# Designing a minibinder against a Pseudomonas bleomycin resistance protein

The site considered here, on the bleomycin resistance protein from Pseudomonas, mixes nonpolar side chains with hydroxyl, amide and charged groups. A binder must cover the nonpolar surface while leaving the neighbouring polar groups with partners or access to water.

Target sequence: MFRPLPALTPELLVHNLSTSLGFYCDLLGFKVLFERVEQGFVAIGLGEAALMLEQIADNQDNDDPWVVGPLDAPLGRGINLQITVDDIERLLSSDQRLRLPLEDVSYQAGAQLLNVRQFMLQDPDGYLLRFSQIVKG

Starting 65-residue minibinder: MKRTIERQGFQFFFVEKERRVFVFVYKDGDPTIIYDADIKIPDEVTDVEEFMDEVADEILAELLQ

Predicted starting complex, target first:
Amino acid sequence: MFRPLPALTPELLVHNLSTSLGFYCDLLGFKVLFERVEQGFVAIGLGEAALMLEQIADNQDNDDPWVVGPLDAPLGRGINLQITVDDIERLLSSDQRLRLPLEDVSYQAGAQLLNVRQFMLQDPDGYLLRFSQIVKG
Amino acid sequence: MKRTIERQGFQFFFVEKERRVFVFVYKDGDPTIIYDADIKIPDEVTDVEEFMDEVADEILAELLQ
Repeated sequence: MFRPLPALTPELLVHNLSTSLGFYCDLLGFKVLFERVEQGFVAIGLGEAALMLEQIADNQDNDDPWVVGPLDAPLGRGINLQITVDDIERLLSSDQRLRLPLEDVSYQAGAQLLNVRQFMLQDPDGYLLRFSQIVKG
Repeated sequence: MKRTIERQGFQFFFVEKERRVFVFVYKDGDPTIIYDADIKIPDEVTDVEEFMDEVADEILAELLQ
């Protein structure tokens, strides 16, 4: 049974869907929500967040209205995807190089001081993923 | 199983699951993945860590040519 995707669900074109699934699911713990294997398409989720991944075709047509420019890595230039998680330490069980290392930061949010743990890494195509956990402190 | 192999400034980050290895390769301190692959572990292989070493050496040879 399909669950509705969140109201905002990014779709990421990827050069190698198999390794992207290894990265997101086996390394980071995303779960496959559904897939259309014949289209090279998979929807994945982590908590309440979801992403769609689609394999770039070998003969990608420059006239494709879904693509607005070259698909050379890094992809997603200028976007980072903030993903709220309950236990950020579980995502950091690997030796991956981080774009921004894990840091504890406190910032003013109205009248309260919020403690945030966050880090950022790049996926195999260069998409920036910023994982965040709000912790009471 | 997860394992990192370092060779000549490259870091090969392996993730093994269900007779497959995924490898993500980094160079020096750069956080960009410069190479990635999904490789089936042959049925006759019993030492997965040794297989990872062999895969890293093969990929390294490609990166250096």

All structures are predicted, and every outcome is computed from them rather than measured.

On the target, a helical stretch presents Ser18, Thr19, Gly22, Phe23, Asp26 and Leu27. A loop carries Asp95 through Arg99, and Gln122 and Pro124 complete the site. The binder meets these with four strands and the loop between strands 3 and 4. Each trial modifies the best design so far and is compared with it.

## The target helix and Pro124

Trial 1 makes the change F22G, and the modelled interface deteriorates sharply. Binder Phe22, on strand 3, lies against target Gly22, whose lack of a side chain lets a ring approach the helix closely. The variant has no reliable placement on the target. Glycine removes that cover and also favors strands poorly, and either effect could contribute.

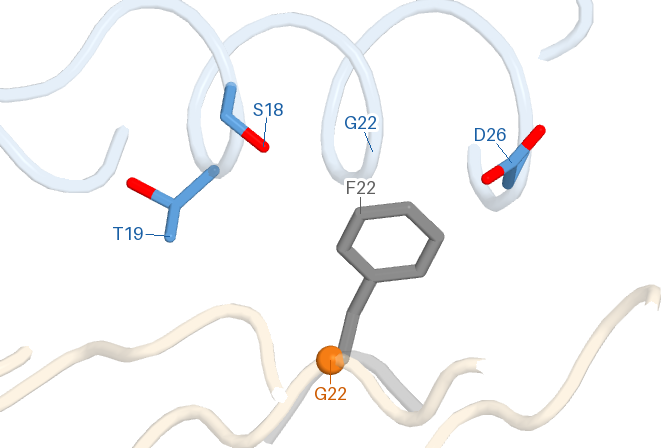
F22G beside target Ser18, Thr19, Gly22 and Asp26, with the old side chain gray, the new one orange and target residues blue. Here and below, any dashes link polar atoms that lie close in one sampled model; some don't hold up in repeat predictions, and the text doesn't count them.

In trial 2, I33V ranks worse. Ile33, in the binder loop, touches target Phe23 and Pro124, whereas valine reaches only Pro124. A backbone hydrogen bond from binder Asp28 to target Arg97 also disappears. Valine, one carbon smaller, appears too short to span this nonpolar patch.

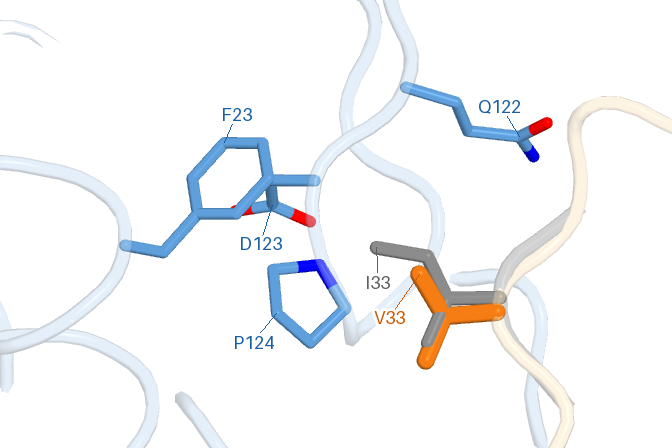
I33V with target Phe23, Gln122, Asp123 and Pro124.

Trial 3 substitutes I33L, which comes out far behind in the prediction. The contacts of binder Ile33 with target Phe23 and Pro124 give way to an uncertain binding arrangement. Leucine matches isoleucine in size but branches farther from the backbone, so the position seems to depend on shape as well as reach.

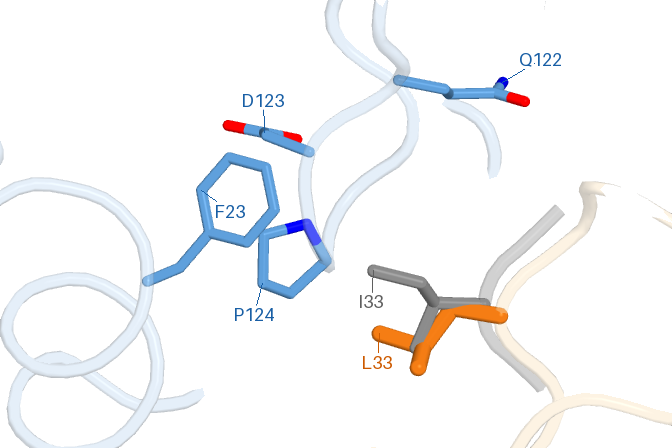
I33L with target Phe23, Gln122, Asp123 and Pro124.

D36L, in trial 4, is predicted to be very harmful. Binder Asp36, on strand 4, rests against target Thr19 and hydrogen-bonds to it. With leucine, the complex cannot be modelled with confidence. A hydrocarbon side chain offers the threonine hydroxyl no partner, which plausibly accounts for the loss.

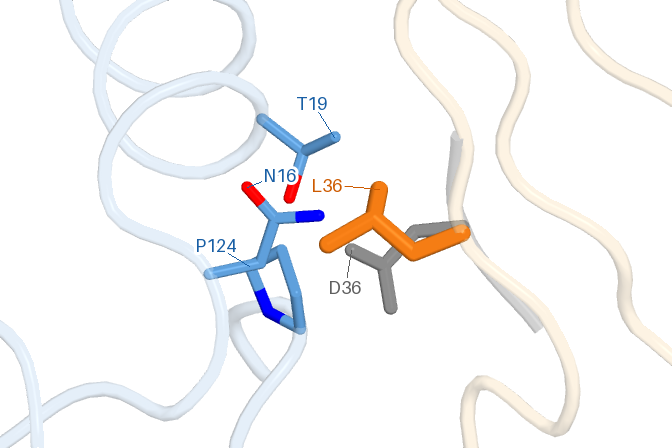
D36L, laid onto the earlier design's pose, with target Asn16, Thr19 and Pro124.

## The target loop and the start of the helix

Trial 5 combines F22Y/P31A and ranks worse. Binder Tyr22 keeps the contact with target Gly22. In the binder loop, Pro31 touches target Arg97 and Arg99, but alanine retains only Arg99. Binder Phe13 also trades target Leu27 for Arg97, and binder Asp28 loses its backbone hydrogen bond to Arg97. Reduced contact at position 31 may matter, although this trial cannot separate the two changes.

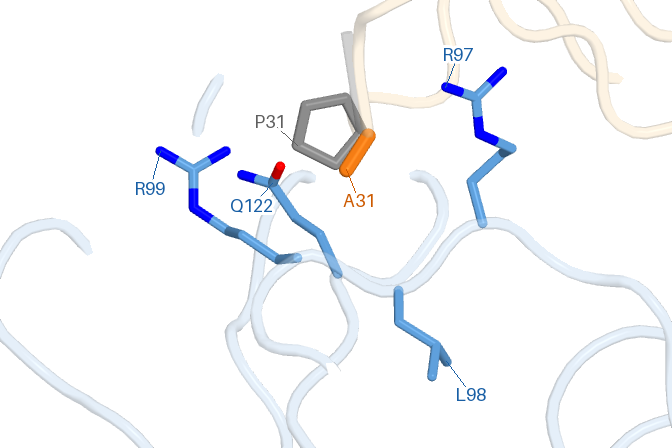
P31A with target Arg97, Leu98, Arg99 and Gln122.

With Y26K/D38K in trial 6, the modelled interface deteriorates severely. Binder Tyr26, on strand 3, normally lies against target Arg97, while binder Asp38, on strand 4, hydrogen-bonds to target Ser18. No dependable pose remains. One lysine brings positive charge toward an arginine and the other removes a hydrogen-bond acceptor, so either could be responsible.

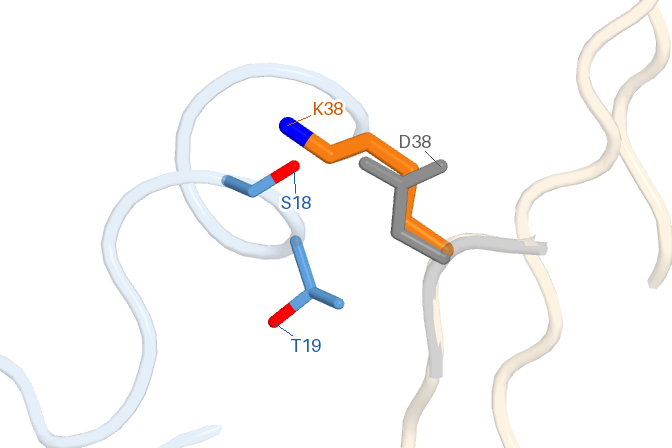
D38K, laid onto the earlier design's pose, with target Ser18 and Thr19.

In trial 7, P31Q is expected to hurt badly. Binder Pro31 sits compactly against target Arg97 and Arg99, and the glutamine variant finds no convincing position on the target. The longer side chain may not fit here, and removing proline may also loosen the binder loop.

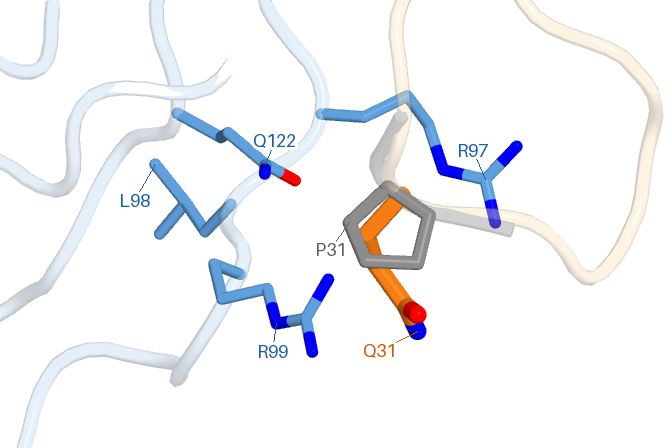
P31Q with target Arg97, Leu98, Arg99 and Gln122.

Trial 8 introduces T4S/G29D, and the ranking is about the same. On strand 1, binder Ser4 still touches target Asp95 but lacks the hydrogen bond made by threonine. Binder Gln11 gains a bond to the backbone of Asp95, perhaps compensating. Binder loop position 29 only grazes target Arg97 as either glycine or aspartate, so the added charge forms no salt bridge. The starting design remains the best so far.

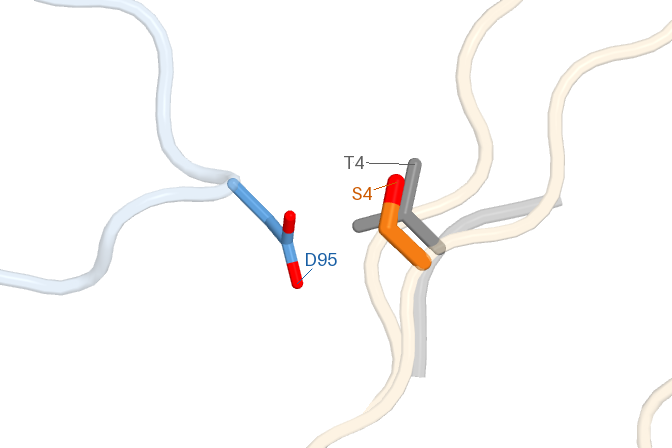
T4S with target Asp95.

## The central strands and the binder loop

Trial 9 pairs F24Y/P31S, and the modelled interface improves. Binder Phe24, on strand 3, contacts target Thr19, Phe23 and Pro124. Tyrosine keeps these, adds Leu27 and hydrogen-bonds to the backbone of Thr19 and Phe23. Binder Ser31 gives up proline's contact with target Arg97, keeps Arg99 and forms a hydrogen bond to target Gln122.

Both new hydroxyls thus find partners, which probably outweighs the losses elsewhere: binder Phe13 leaves target Leu27, binder Phe22 leaves target Gly22, and binder Asp28 loses its backbone bond to target Arg97. Neither change can be credited alone, and both are carried forward.

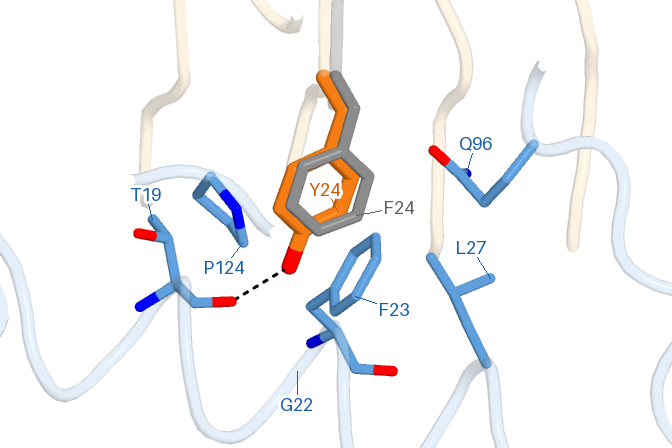
F24Y with target Thr19, Gly22, Phe23, Leu27, Gln96 and Pro124.

F22Q/S31Y, in trial 10, ranks far worse. Binder Phe22 now lies against target Ser18 and Thr19, and binder Ser31 bonds to target Gln122, but the variant has no trustworthy pose. It removes a ring from the helix face and puts a large one in the loop. The result fits limited room at position 31, as with glutamine, though the change at 22 could also explain it.

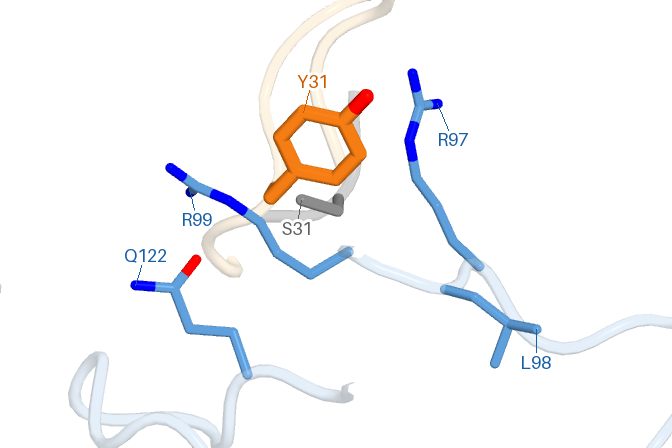
S31Y with target Arg97, Leu98, Arg99 and Gln122.

Trial 11 tests F13R/Y26W, which is predicted to be strongly harmful. Binder Phe13, on strand 2, contacts target Asp95, Gln96 and Arg97, and binder Tyr26 also touches Arg97. After the changes, the binder's position is unresolved. A new arginine near target Arg97 could be repelled, and tryptophan could crowd the same loop.

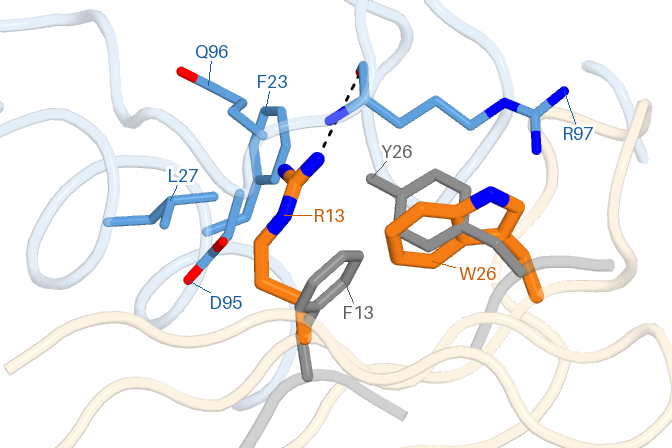
F13R/Y26W with target Phe23, Leu27, Asp95, Gln96 and Arg97.

In trial 12, F13L comes out far ahead in the prediction. Binder Leu13 keeps the contacts with target Asp95 and Gln96, releases Arg97 and reaches Leu27. A smaller, branched side chain appears to fit between the target's helix and loop better than a flat ring, restoring nonpolar contact with Leu27. This single change joins F24Y/P31S in the best design so far.

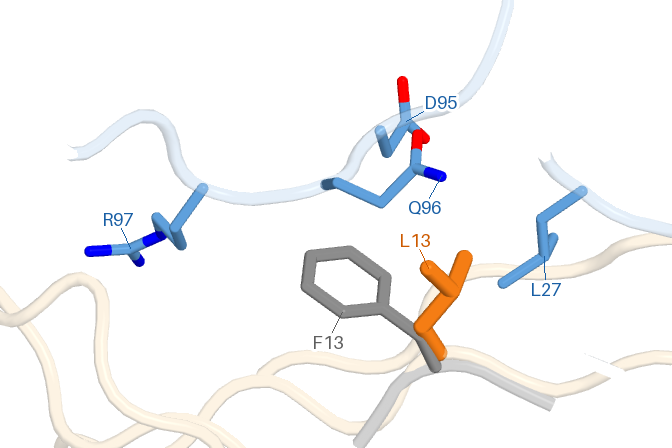
F13L with target Leu27, Asp95, Gln96 and Arg97.

## Strands 3 and 4 and the intervening loop

Trial 13 applies I33V/D38T, and the design ranks worse. Binder Val33 again keeps target Pro124 and loses Phe23. Binder Thr38 preserves the hydrogen bond to target Ser18 but not aspartate's close packing, and binder Phe22 loses touch with target Thr19. Since I33V alone ranked worse earlier, it is a likely contributor, and the effect of D38T remains uncertain.

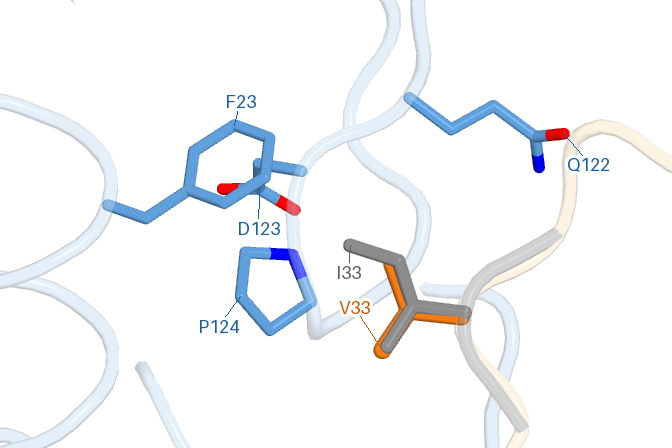
I33V with target Phe23, Gln122, Asp123 and Pro124.

Y26F/D36G, in trial 14, is expected to hurt greatly. In the best design so far, binder Tyr26 lies along target Gln96 and Arg97, and binder Asp36 bonds to target Thr19. The variant strips a polar group from each position and yields no credible pose. Losing the Thr19 partner would agree with the D36L result, but the tyrosine hydroxyl may matter too.

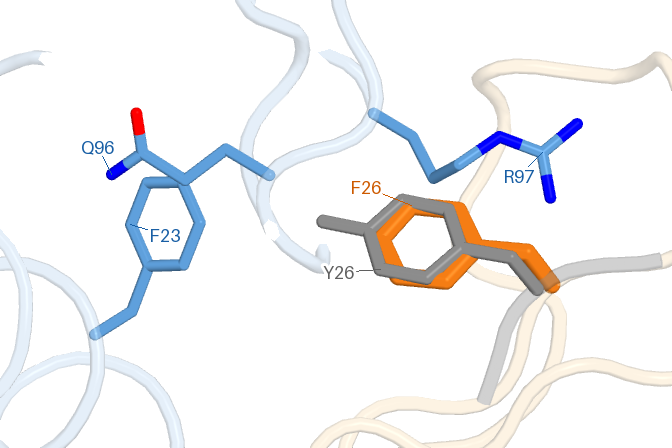
Y26F with target Phe23, Gln96 and Arg97.

Trial 15 makes F22Y alone, which is predicted to be harmless but no better. Binder Phe22 touches target Ser18 and Thr19, while tyrosine touches only Ser18 and adds no hydrogen bond. Either ring appears adequate, and phenylalanine stays. This points toward P31A as the liability in trial 5, although the surrounding design has since changed.

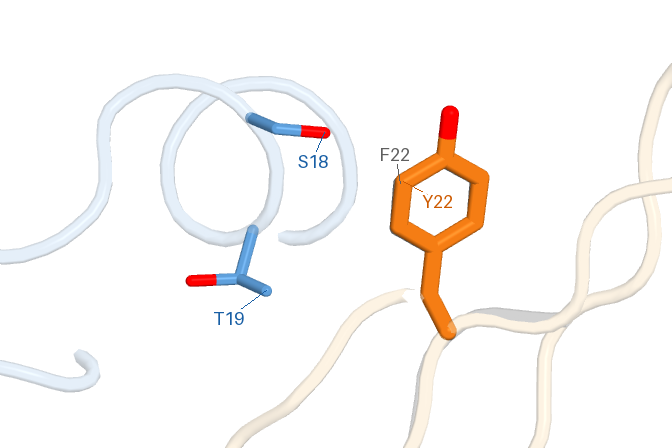
F22Y with target Ser18 and Thr19.

## Strand 1, the binder helix and the flanks of the site

In trial 16, T4S on its own leaves the modelled interface about as good as before. Binder Thr4 hydrogen-bonds to target Asp95, whereas serine simply rests against it. As in trial 8, that bond seems to contribute little, perhaps because water can replace it. Threonine is retained.

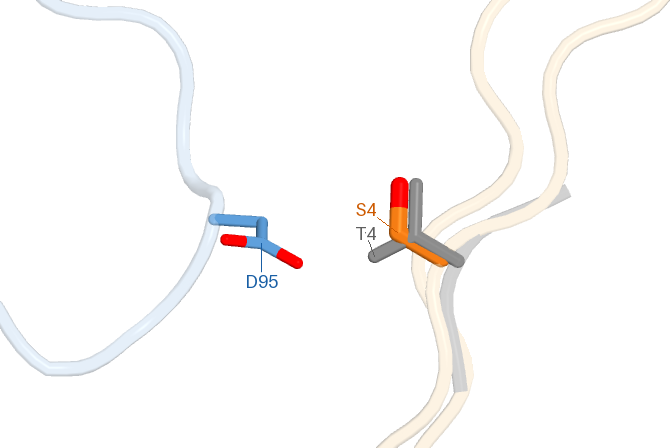
T4S with target Asp95.

D53E, in trial 17, neither gains nor loses appreciably in the prediction. Position 53 lies in the binder helix and makes no persistent target contact with either side chain. The change preserves the charge away from the interface and is not carried forward.

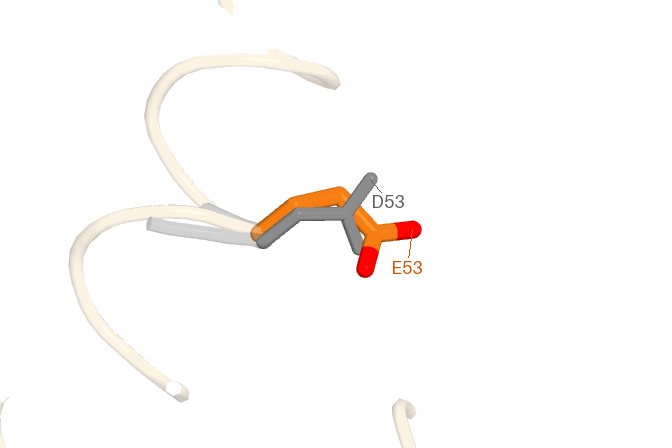
D53E, with no target residue close enough to be drawn.

Trial 18 joins Y26D/D38T and falls far behind in the prediction. The contacts of binder Tyr26 with target Gln96 and Arg97, and of binder Asp38 with target Ser18, are replaced by an ill-defined complex. D38T was compatible with a defined pose in trial 13, so Y26D is the likelier cause. A charge complementary to Arg97 may be a poor substitute for a broad ring.

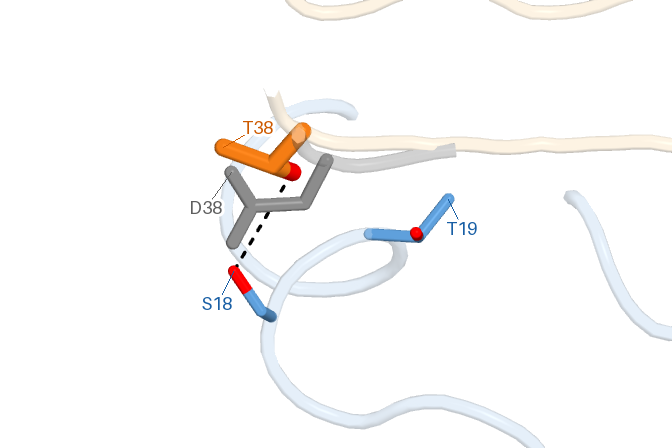
D38T with target Ser18 and Thr19.

With E6F in trial 19, the ranking is essentially unchanged. Neither glutamate nor phenylalanine at this position on binder strand 1 holds a lasting contact with the target. The added ring has no target surface to cover, and glutamate stays.

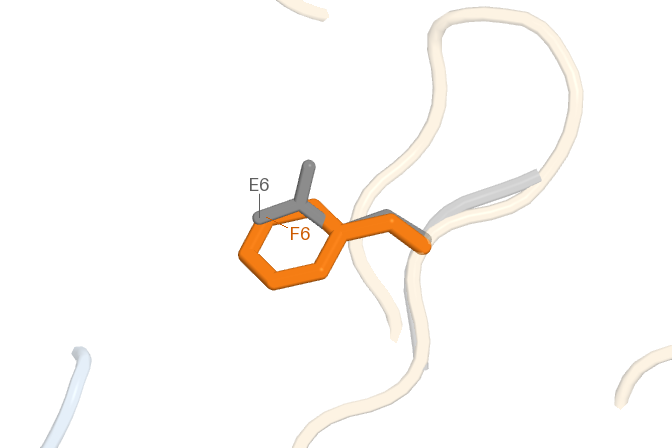
E6F, with no target residue close enough to be drawn.

## What the target wants from a binder

The best design overall is that of trial 12, carrying F13L/F24Y/P31S. It ranks far better than the starting design, and its interface is predicted with confidence.

Final sequence: MKRTIERQGFQFLFVEKERRVFVYVYKDGDSTIIYDADIKIPDEVTDVEEFMDEVADEILAELLQ

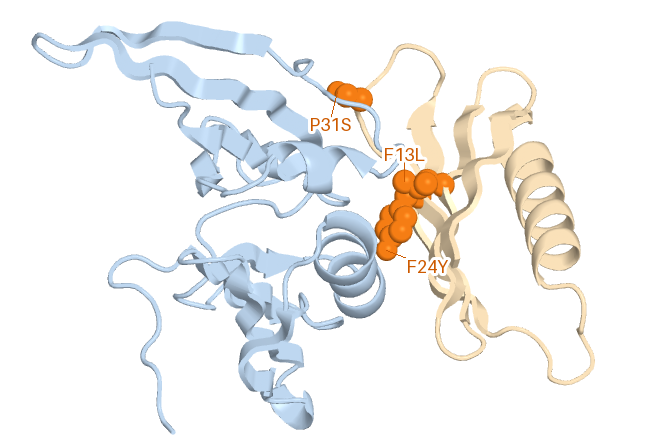
The final complex, with the target pale blue, the binder pale orange and side chains that differ from the start shown as orange spheres.

The predictions favor a closely fitted nonpolar center. Binder position 13 prefers leucine to phenylalanine against target Leu27, and position 33 prefers isoleucine, which spans target Phe23 and Pro124. Tyrosine at binder position 24 covers the same patch while bonding to the target helix backbone. It is favored together with a small hydroxyl side chain, serine, at binder position 31 beside target Gln122.

Around this center, the predictions support phenylalanine or tyrosine at binder position 22 and aspartates at 36 and 38, facing target Thr19 and Ser18. They also support keeping binder Tyr26 against target Gln96 and Arg97, although its replacements, like those of Asp38, are tested only alongside other changes. The final model includes salt bridges from binder Lys17 to target Asp26 and from binder Asp28 to target Arg97, neither of which is tested directly. Binder positions 4, 6, 29 and 53 tolerate the changes tried without predicted benefit.

The predictions argue against glycine at binder position 22, long or bulky side chains at 31, a shorter or differently branched side chain at 33, and loss of the hydrogen-bond acceptor at 36. Less certainly, they disfavor positive charge at binder positions 13 and 26, close to target Arg97.